# Shaping an antibody against an AsnC/Lrp ligand-binding domain

The target is an AsnC/Lrp ligand-binding domain protein from Nitrososphaerota: MAVQAYVFITTRAGKAKDVAEQVGKISGCRLACMITGRYDVLVLIEAEDLKKLTDTVLSKIHTIDGVERTETAIVV

The starting binder is an antibody Fv: VH: QVQLVQSGAEVKKPGASVKVSCKAFGYTFTSYSMHWVRQAPGQGLEWVGWIYPLFGVAKYAQKFQGRVTMTRDTSISTAYMELSRLRSDDTAVYYCARVGFYGTQDYFGVWGQGTMVTVSS VL: DIQMTQSPSSVSASVGDRVTIACRASQDIDDYLNWYQQRPGKAPQLLIYAADNLQSGVPSRFSGSGSGTDFTLTINSLQPEDFATYYCQQSDLKPFTFGGGTKLEIK

Computed backbone of the complex, before any changes:
């Protein structure tokens, strides 16, 4: 069964749009949009298992220029 | 049985629009991305774009940006692709394909039968 | 966008032969590479996902290999029903682009 997670991203000033666009291209990404408040970008990702989610998708997100912090909420 | 059934062939004149439908059966329509791929006669496969039906969020390949719109009607489990300002080089078979995935990788595991769109004067 | 280069564009072979089709990505895509078979007049069908995993129902004479930028589809002991066009496709970054295809003709 697939695991879904929301990822909340904090970006450097002025980078939120670029980060949302780049994250949206990643395989497994179903939603990437700019948001207001504590975080700058909201992401929905799907993965076959939690290890793939953390080892692969989150690693790819962290390589994107402008990403500072992520917090991940696993859908139960 | 997972199945995608597309609308029938269309003949259009240059400058017109076409809207192709793709009805989904046998799975939760809102839970899987739907992609559109086209193939001109005698040519290879070309990715057009995708939609995530739950949110209705769609993205398109750059060459189609501004001419293509992808939508869905979740009440009848149907995805749509509309292409406007048609040209003769838009003549192609248009396929819908549902995403399956392995780990974090998307693949096109289920394809519709294709819809031939012919653009001629 | 990630460009996918596929070779050869066509190949003619006999039943029982071993056929190898190559696919190269313009950048490192890890193992995010799929292979599809398309028989004349039909929609494409998935053969291999994640470079080397056979889709359910695909005969074991098909195999895939590679990672990074260079990938290979191999058909061992070619059968008459393998007459088709084969496409590679990267699934690392959208747009999910395809190779140009390889038409396999059986003598």
């Amino acid at each position: 069964m697939a695991v879904q997670a929301y990822v909340f991203i904090t970006t450097r000033a002025g980078k939120a749009k670029d980060v949302a666009e780049q994250v949206g291209k990643i395989s497994g990404c179903r939603l990437a949009c700019m948001i207001t408040g504590r975080y700058d970008v909201l992401v929905l990702i799907e993965a076959e298992d939690l290890k793939k989610l953390t080892d692969t998708v989150l690693s790819k997100i962290h390589t994107i220029d402008g990403v500072e912090r992520t917090e991940t909420a696993i859908v139960v | 049985q997972v199945q995608l059934v597309q609308s029938g062939a269309e003949v259009k004149k240059p400058g017109a629009s076409v809207k192709v439908s793709c009805k989904a059966f046998g799975y939760t329509f809102t839970s899987y991305s739907m992609h559109w791929v086209r193939q001109a006669p005698g040519q290879g496969l070309e990715w057009v774009g995708w939609i995530y039906p739950l949110f209705g969020v769609a993205k398109y390949a750059q060459k189609f940006q501004g001419r293509v719109t992808m939508t869905r009607d979740t009440s009848i489990s149907t995805a749509y692709m509309e292409l406007s300002r048609l040209r003769s080089d838009d003549t192609a078979v248009y396929y819908c394909a549902r995403v399956g995935f392995y780990g974090t990788q998307d693949y096109f595991g289920v394809w519709g039968q294709g819809t031939m769109v012919t653009v001629s004067s | 966008d990630i460009q996918m280069t596929q070779s050869p564009s066509s190949v003619s072979a006999s039943v029982g032969d071993r056929v190898t089709i190559a696919c190269r990505a313009s950048q490192d895509i890890d193992d995010y590479l799929n292979w599809y078979q398309q028989r004349p007049g039909k929609a494409p069908q998935l053969l291999i996902y994640a470079a080397d995993n056979l889709q359910s129902g695909v005969p074991s004479r098909f195999s895939g290999s590679g990672s990074g930028t260079d990938f290979t589809l191999t058909i061992n002991s070619l059968q008459p029903e393998d007459f088709a066009t084969y496409y590679c496709q990267q699934s690392d970054l959208k747009p999910f682009t395809f190779g140009g295809g390889t038409k396999l003709e059986i003598k």

Numbering runs sequentially along each chain. Binder residues are marked heavy or light, and unmarked residues belong to the target.

The site centres on a loop containing S27, with K25, R30 and K60 nearby. The light chain meets this loop and K60, while the heavy chain also reaches hydrophobic L31 and L44 and acidic E46 and E48. All structures and outcomes here are computed, not measured. Each variant is made from the best design so far, called the parent.

## 1. Heavy S31R and heavy T104S

Heavy S31 only grazes E46. Heavy T104 lies against K52 and V57 and makes a backbone hydrogen bond to S27. Are these changes likely to hurt the interaction?

Prediction: No, they should help, and both carry forward.

Heavy R31 forms a salt bridge with E46, heavy S104 keeps the S27 bond and adds one to T56, and heavy F101 gains contact with A47. Charge pairing and the added hydrogen bond may both contribute.

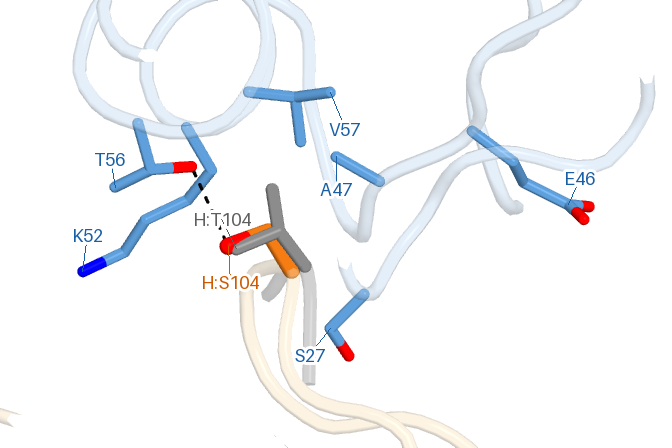
Heavy T104S near S27, K52, T56 and V57, with the old side chain gray, the new one orange and target residues blue. Only one of the repeated predictions is pictured each time, with dashes for its possible hydrogen bonds; only those that persist from model to model count as bonds in the text.

## 2. Heavy F55L

Heavy F55 rests on L31. True or false: the leucine variant and the parent bind about equally?

Prediction: False; the variant is expected to bind worse.

Leucine still touches L31, and light Y32 gains packing against K60. A flat ring may cover this hydrophobic patch better than a smaller, branched side chain.

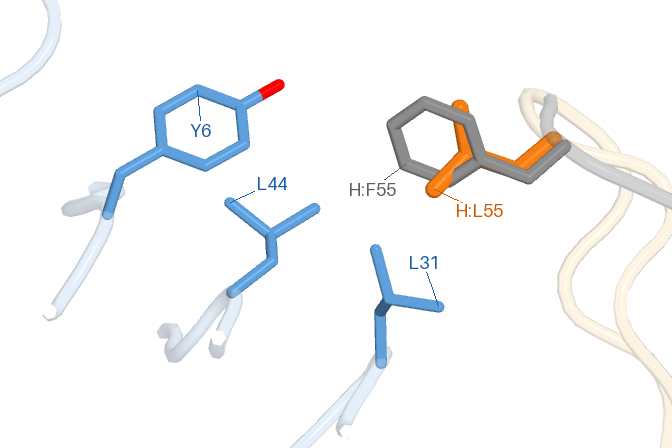
Heavy F55L beside Y6, L31 and L44.

## 3. Heavy S104H and light K94S

Heavy S104 hydrogen-bonds to S27 and T56. Light K94 bonds to the backbone of G24, K25, I26 and C29. How does this variant compare with the parent?

Prediction: It probably falls far short.

No reliable pose emerges. Serine is too short to reach as lysine does, a plausible cost, but either change could be responsible.

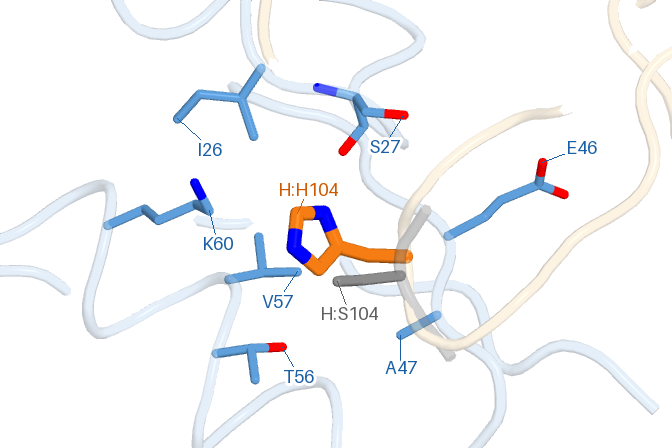
Heavy S104H near S27, T56, V57 and K60.

## 4. Light D92W

Light D92 has a salt bridge with K60 and a backbone hydrogen bond with S27. With tryptophan here, does the binder hold on any differently?

Prediction: Yes, its modelled hold weakens.

Tryptophan leans on K60, but both polar links disappear. Packing apparently cannot replace them.

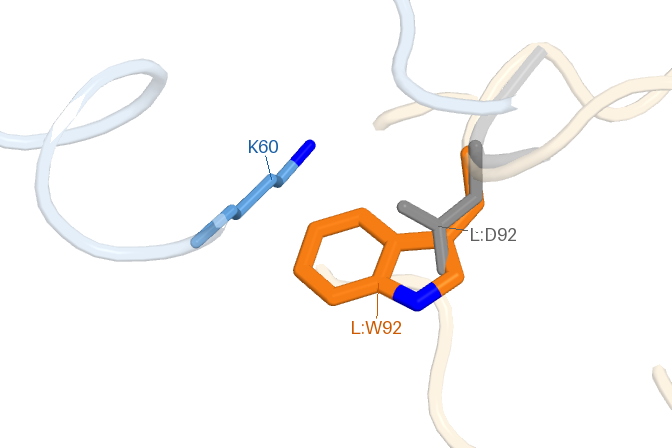
Light D92W beside K60.

## 5. Heavy Y52I and heavy S104H

Heavy Y52 hydrogen-bonds to Q4 and touches R30 and L44, while heavy S104 bonds to S27 and T56. Would this variant outcompete the parent?

Prediction: No, it would plausibly lose by a wide margin.

The binder cannot be placed with confidence. Histidine at heavy 104 is now common to two large setbacks, making it suspect, though neither variant isolates it.

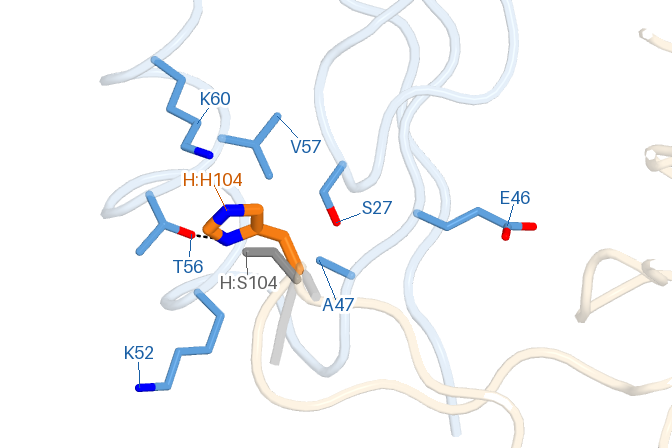
Heavy S104H near S27, E46, K52 and T56.

## 6. Heavy S33E and heavy G103R

Heavy S33 scarcely reaches R30, and heavy G103 hydrogen-bonds through its backbone to E48. True or false: these changes alter binding very little?

Prediction: False; computed binding deteriorates.

Heavy E33 gains a salt bridge with R30, while heavy R103 lies against E48 but loses the backbone-to-backbone bond. Light K94 loses its G24 and I26 bonds and sits near the like-charged R30, which may outweigh the new bridge.

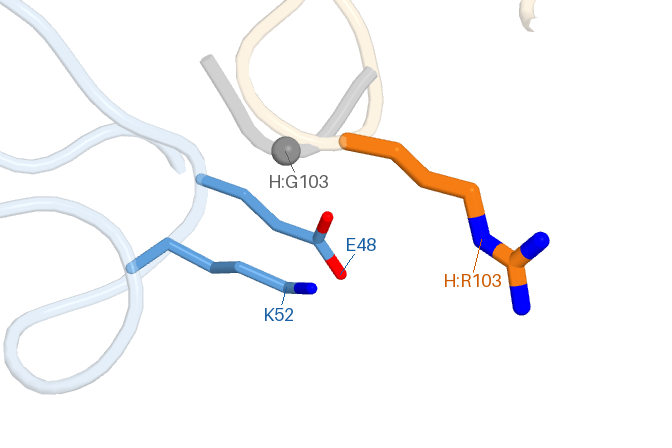
Heavy G103R beside E48 and K52.

## 7. Heavy S104T and light Y32N

Heavy S104 bonds to S27 and T56. Light Y32 rests on S27 and hydrogen-bonds to K60. Is this pair likely to hurt?

Prediction: Yes, it is expected to weaken binding.

Heavy T104 trades the T56 bond for contacts with G28, A47 and K52, while light N32 hardly reaches K60. Heavy Y52 also loses its Q4 bond. Removing the light-chain ring may be costly, but the effects cannot be separated.

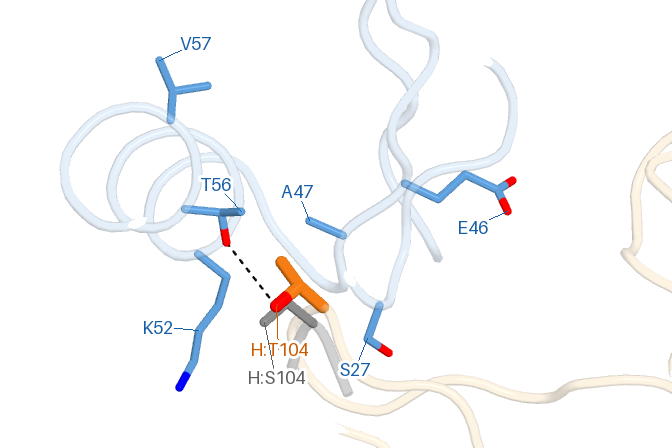
Heavy S104T near S27, A47, K52 and T56.

## 8. Heavy R31W and heavy G103V

Heavy R31 pairs with E46, and heavy G103 bonds to E48. Is it true that variant and parent bind about equally?

Prediction: No; the variant is predicted to bind worse.

Tryptophan merely brushes E46, and valine leaves E48 for R30, E46 and A47. Neighbouring contacts rearrange, with packing lost at A2, L31 and L44. These losses and the missing salt bridge probably outweigh the gains.

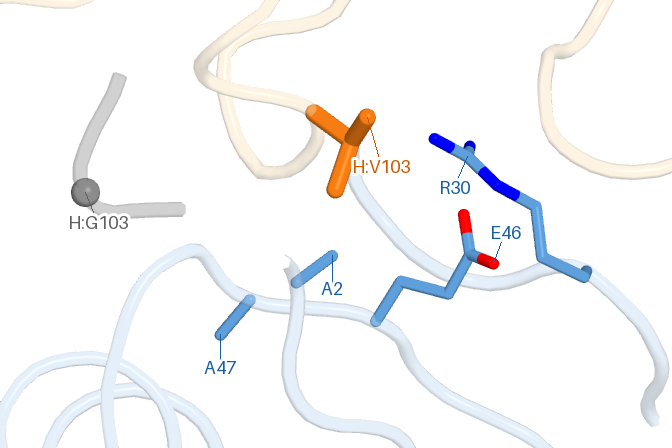
Heavy G103V near A2, R30, E46 and A47, with the old binder laid onto the new pose.

## 9. Heavy L54K and light S91N

Heavy L54 has no lasting target contact, and light S91 makes a backbone hydrogen bond to S27. How does this variant measure up?

Prediction: It probably outperforms the parent, and both changes carry forward.

Heavy K54 also lacks a steady partner, light N91 keeps the S27 bond, and heavy S104 loses its own bond to S27. The contacts do not explain the gain.

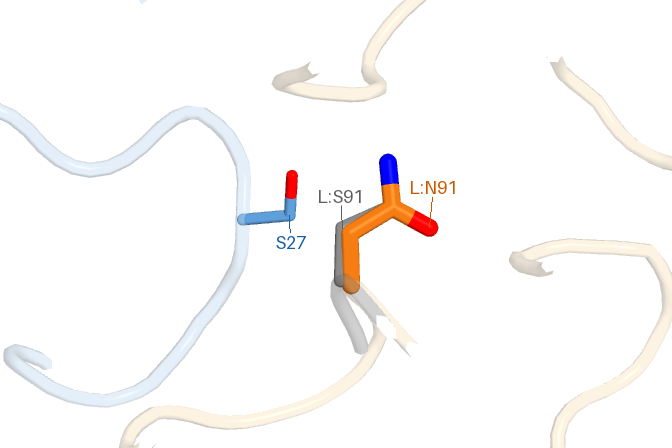
Light S91N beside S27.

## 10. Heavy S104R and light L93Y

Heavy S104 now bonds only to T56, and light L93 lies against K25 and I26. Does this variant hold on any differently?

Prediction: Not really; modelled binding is about the same, so the parent stays.

The pose shifts. Heavy R104 meets A2, E46 and R30, light Y93 additionally reaches K60, and light D31 pairs with K52. Contacts lost at Q4, L31 and L44 may cancel these gains.

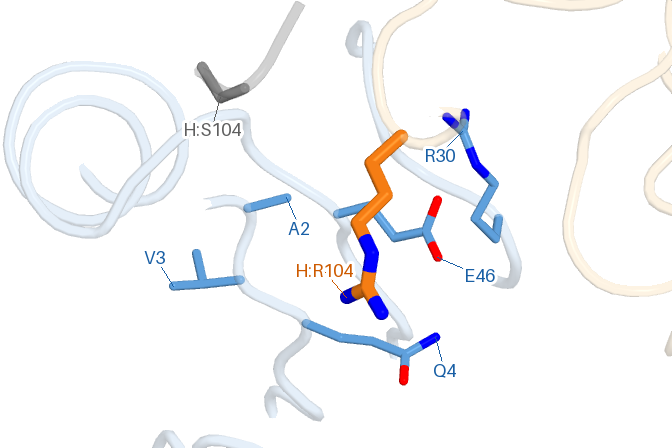
Heavy S104R near A2, R30 and E46, with the old binder laid onto the new pose.

## 11. Heavy F101L

Heavy F101 sits against A2, E46 and A47. Would the leucine variant outcompete the parent?

Prediction: Yes, plausibly it would, and it becomes the parent.

Leucine makes no persistent target contact, and heavy Y52 loses L44, so the contacts offer no explanation. Perhaps a smaller side chain lets the loop settle more comfortably.

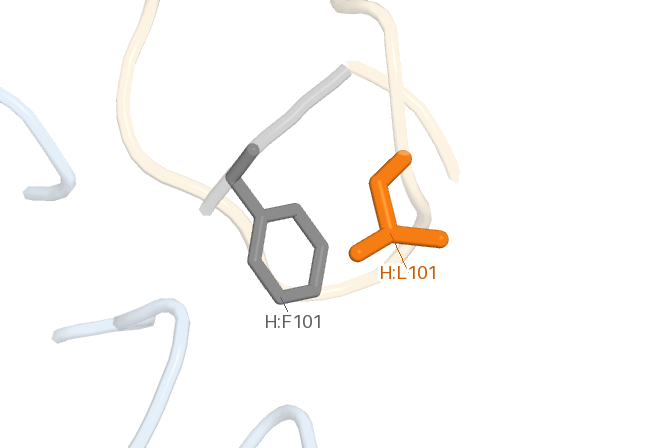
Heavy F101L, with the old binder laid onto the new pose and no target residue close enough to draw.

## 12. Heavy F55W

Heavy F55 covers L31 and L44. True or false: tryptophan here makes very little difference?

Prediction: False; predicted binding declines.

Tryptophan touches the same residues. Since leucine also falls short, phenylalanine's size and shape seem to suit this patch.

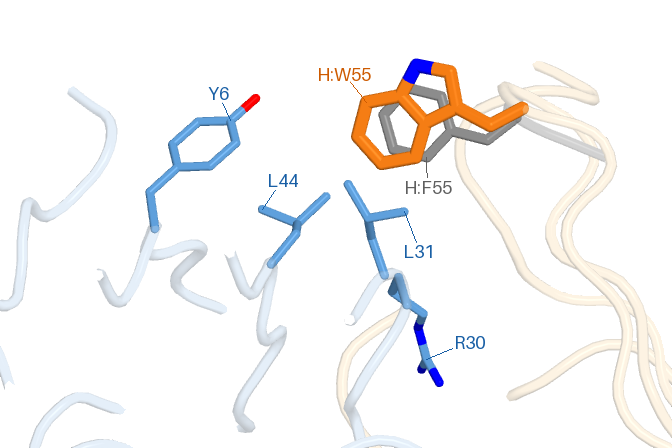
Heavy F55W beside Y6, R30, L31 and L44.

## 13. Heavy Q105K

Heavy Q105 rests against E48. Is lysine likely to hurt the interaction?

Prediction: Yes, it likely does.

Rather than pairing with E48, lysine leaves it and only skims S27. Contacts gained elsewhere with L44, K60 and C29 apparently fail to compensate.

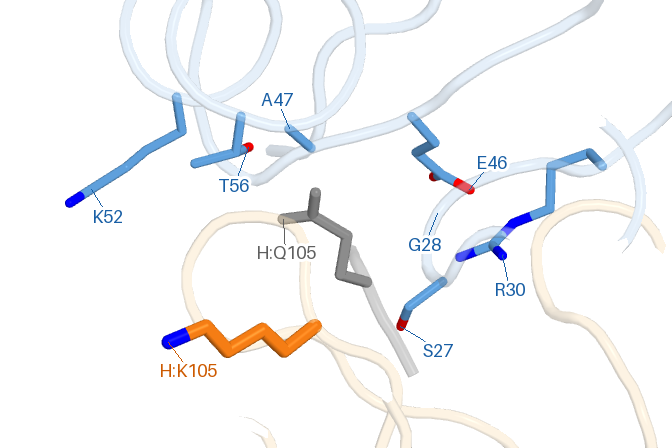
Heavy Q105K near S27, R30, E46 and K52.

## 14. Heavy G103L

Heavy G103 now only brushes A2, E46, A47 and E48. True or false: this variant and the parent bind about equally?

Prediction: True, their computed binding is similar, and the parent stays.

Leucine nestles against A2, Q4 and E46 and makes a backbone bond with A47. However, light K94 loses its I26 bond and light D30 approaches the like-charged D55, possibly offsetting the benefit.

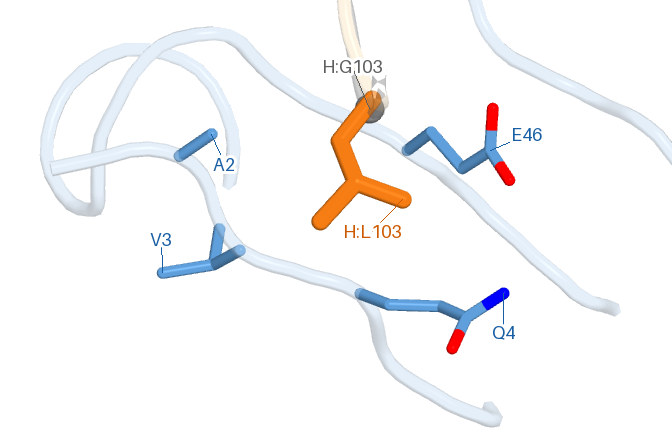
Heavy G103L beside A2, V3, Q4 and E46.

## 15. Heavy V99W

Heavy V99 makes only glancing contact with R30. How does the tryptophan variant compare with the parent?

Prediction: It probably performs far worse.

There is no dependable pose to inspect. The bulky ring may crowd the base of the loop or the residues around R30.

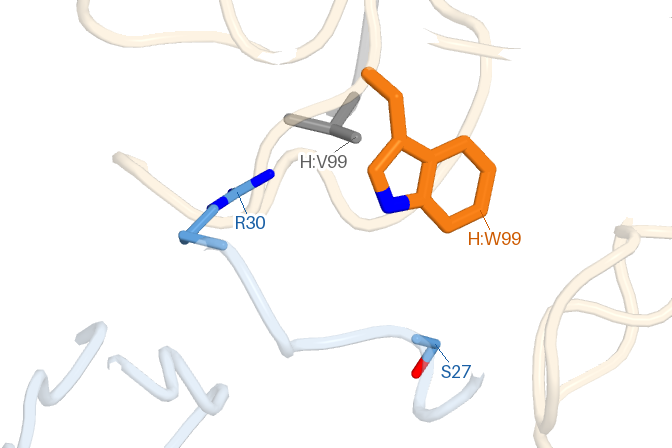
Heavy V99W near S27 and R30.

## What this target wants

The best design is variant 11, predicted to bind far better than the start. It carries heavy S31R, L54K, F101L and T104S, plus light S91N: VH: QVQLVQSGAEVKKPGASVKVSCKAFGYTFTRYSMHWVRQAPGQGLEWVGWIYPKFGVAKYAQKFQGRVTMTRDTSISTAYMELSRLRSDDTAVYYCARVGLYGSQDYFGVWGQGTMVTVSS VL: DIQMTQSPSSVSASVGDRVTIACRASQDIDDYLNWYQQRPGKAPQLLIYAADNLQSGVPSRFSGSGSGTDFTLTINSLQPEDFATYYCQQNDLKPFTFGGGTKLEIK

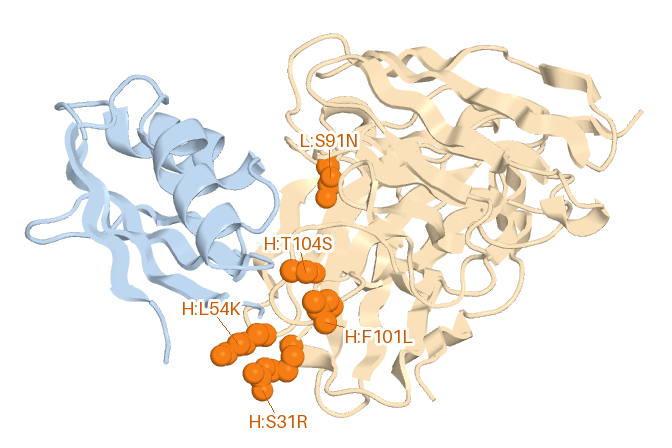
The final complex, with the target pale blue, the binder pale orange and side chains that differ from the start as orange spheres.

The predictions favor hydrogen bonds around the S27 loop, supplied by light N91, light D92, heavy D106 and the long side chain of light K94. Acidic side chains meet the target's positive charges: heavy D106 pairs with R30, light D30 and D92 with K60, and light D31 with K52.

Packing surrounds these bonds. Aromatic heavy W50 and Y52 meet R30, light Y32 meets K60, and hydrophobic light L93 and F96 line the stretch from K25 to S27. Among the residues tried, the predictions prefer phenylalanine at heavy 55, over L31 and L44, glutamine at heavy 105, beside E48, and leucine at heavy 101.

They disfavor tryptophan at heavy 55, heavy 99 and light 92. Less certainly, since the changes come in pairs, they warn against histidine at heavy 104 and shortening light K94. Extra contacts alone do not reliably improve predicted binding, especially when existing hydrogen bonds are lost.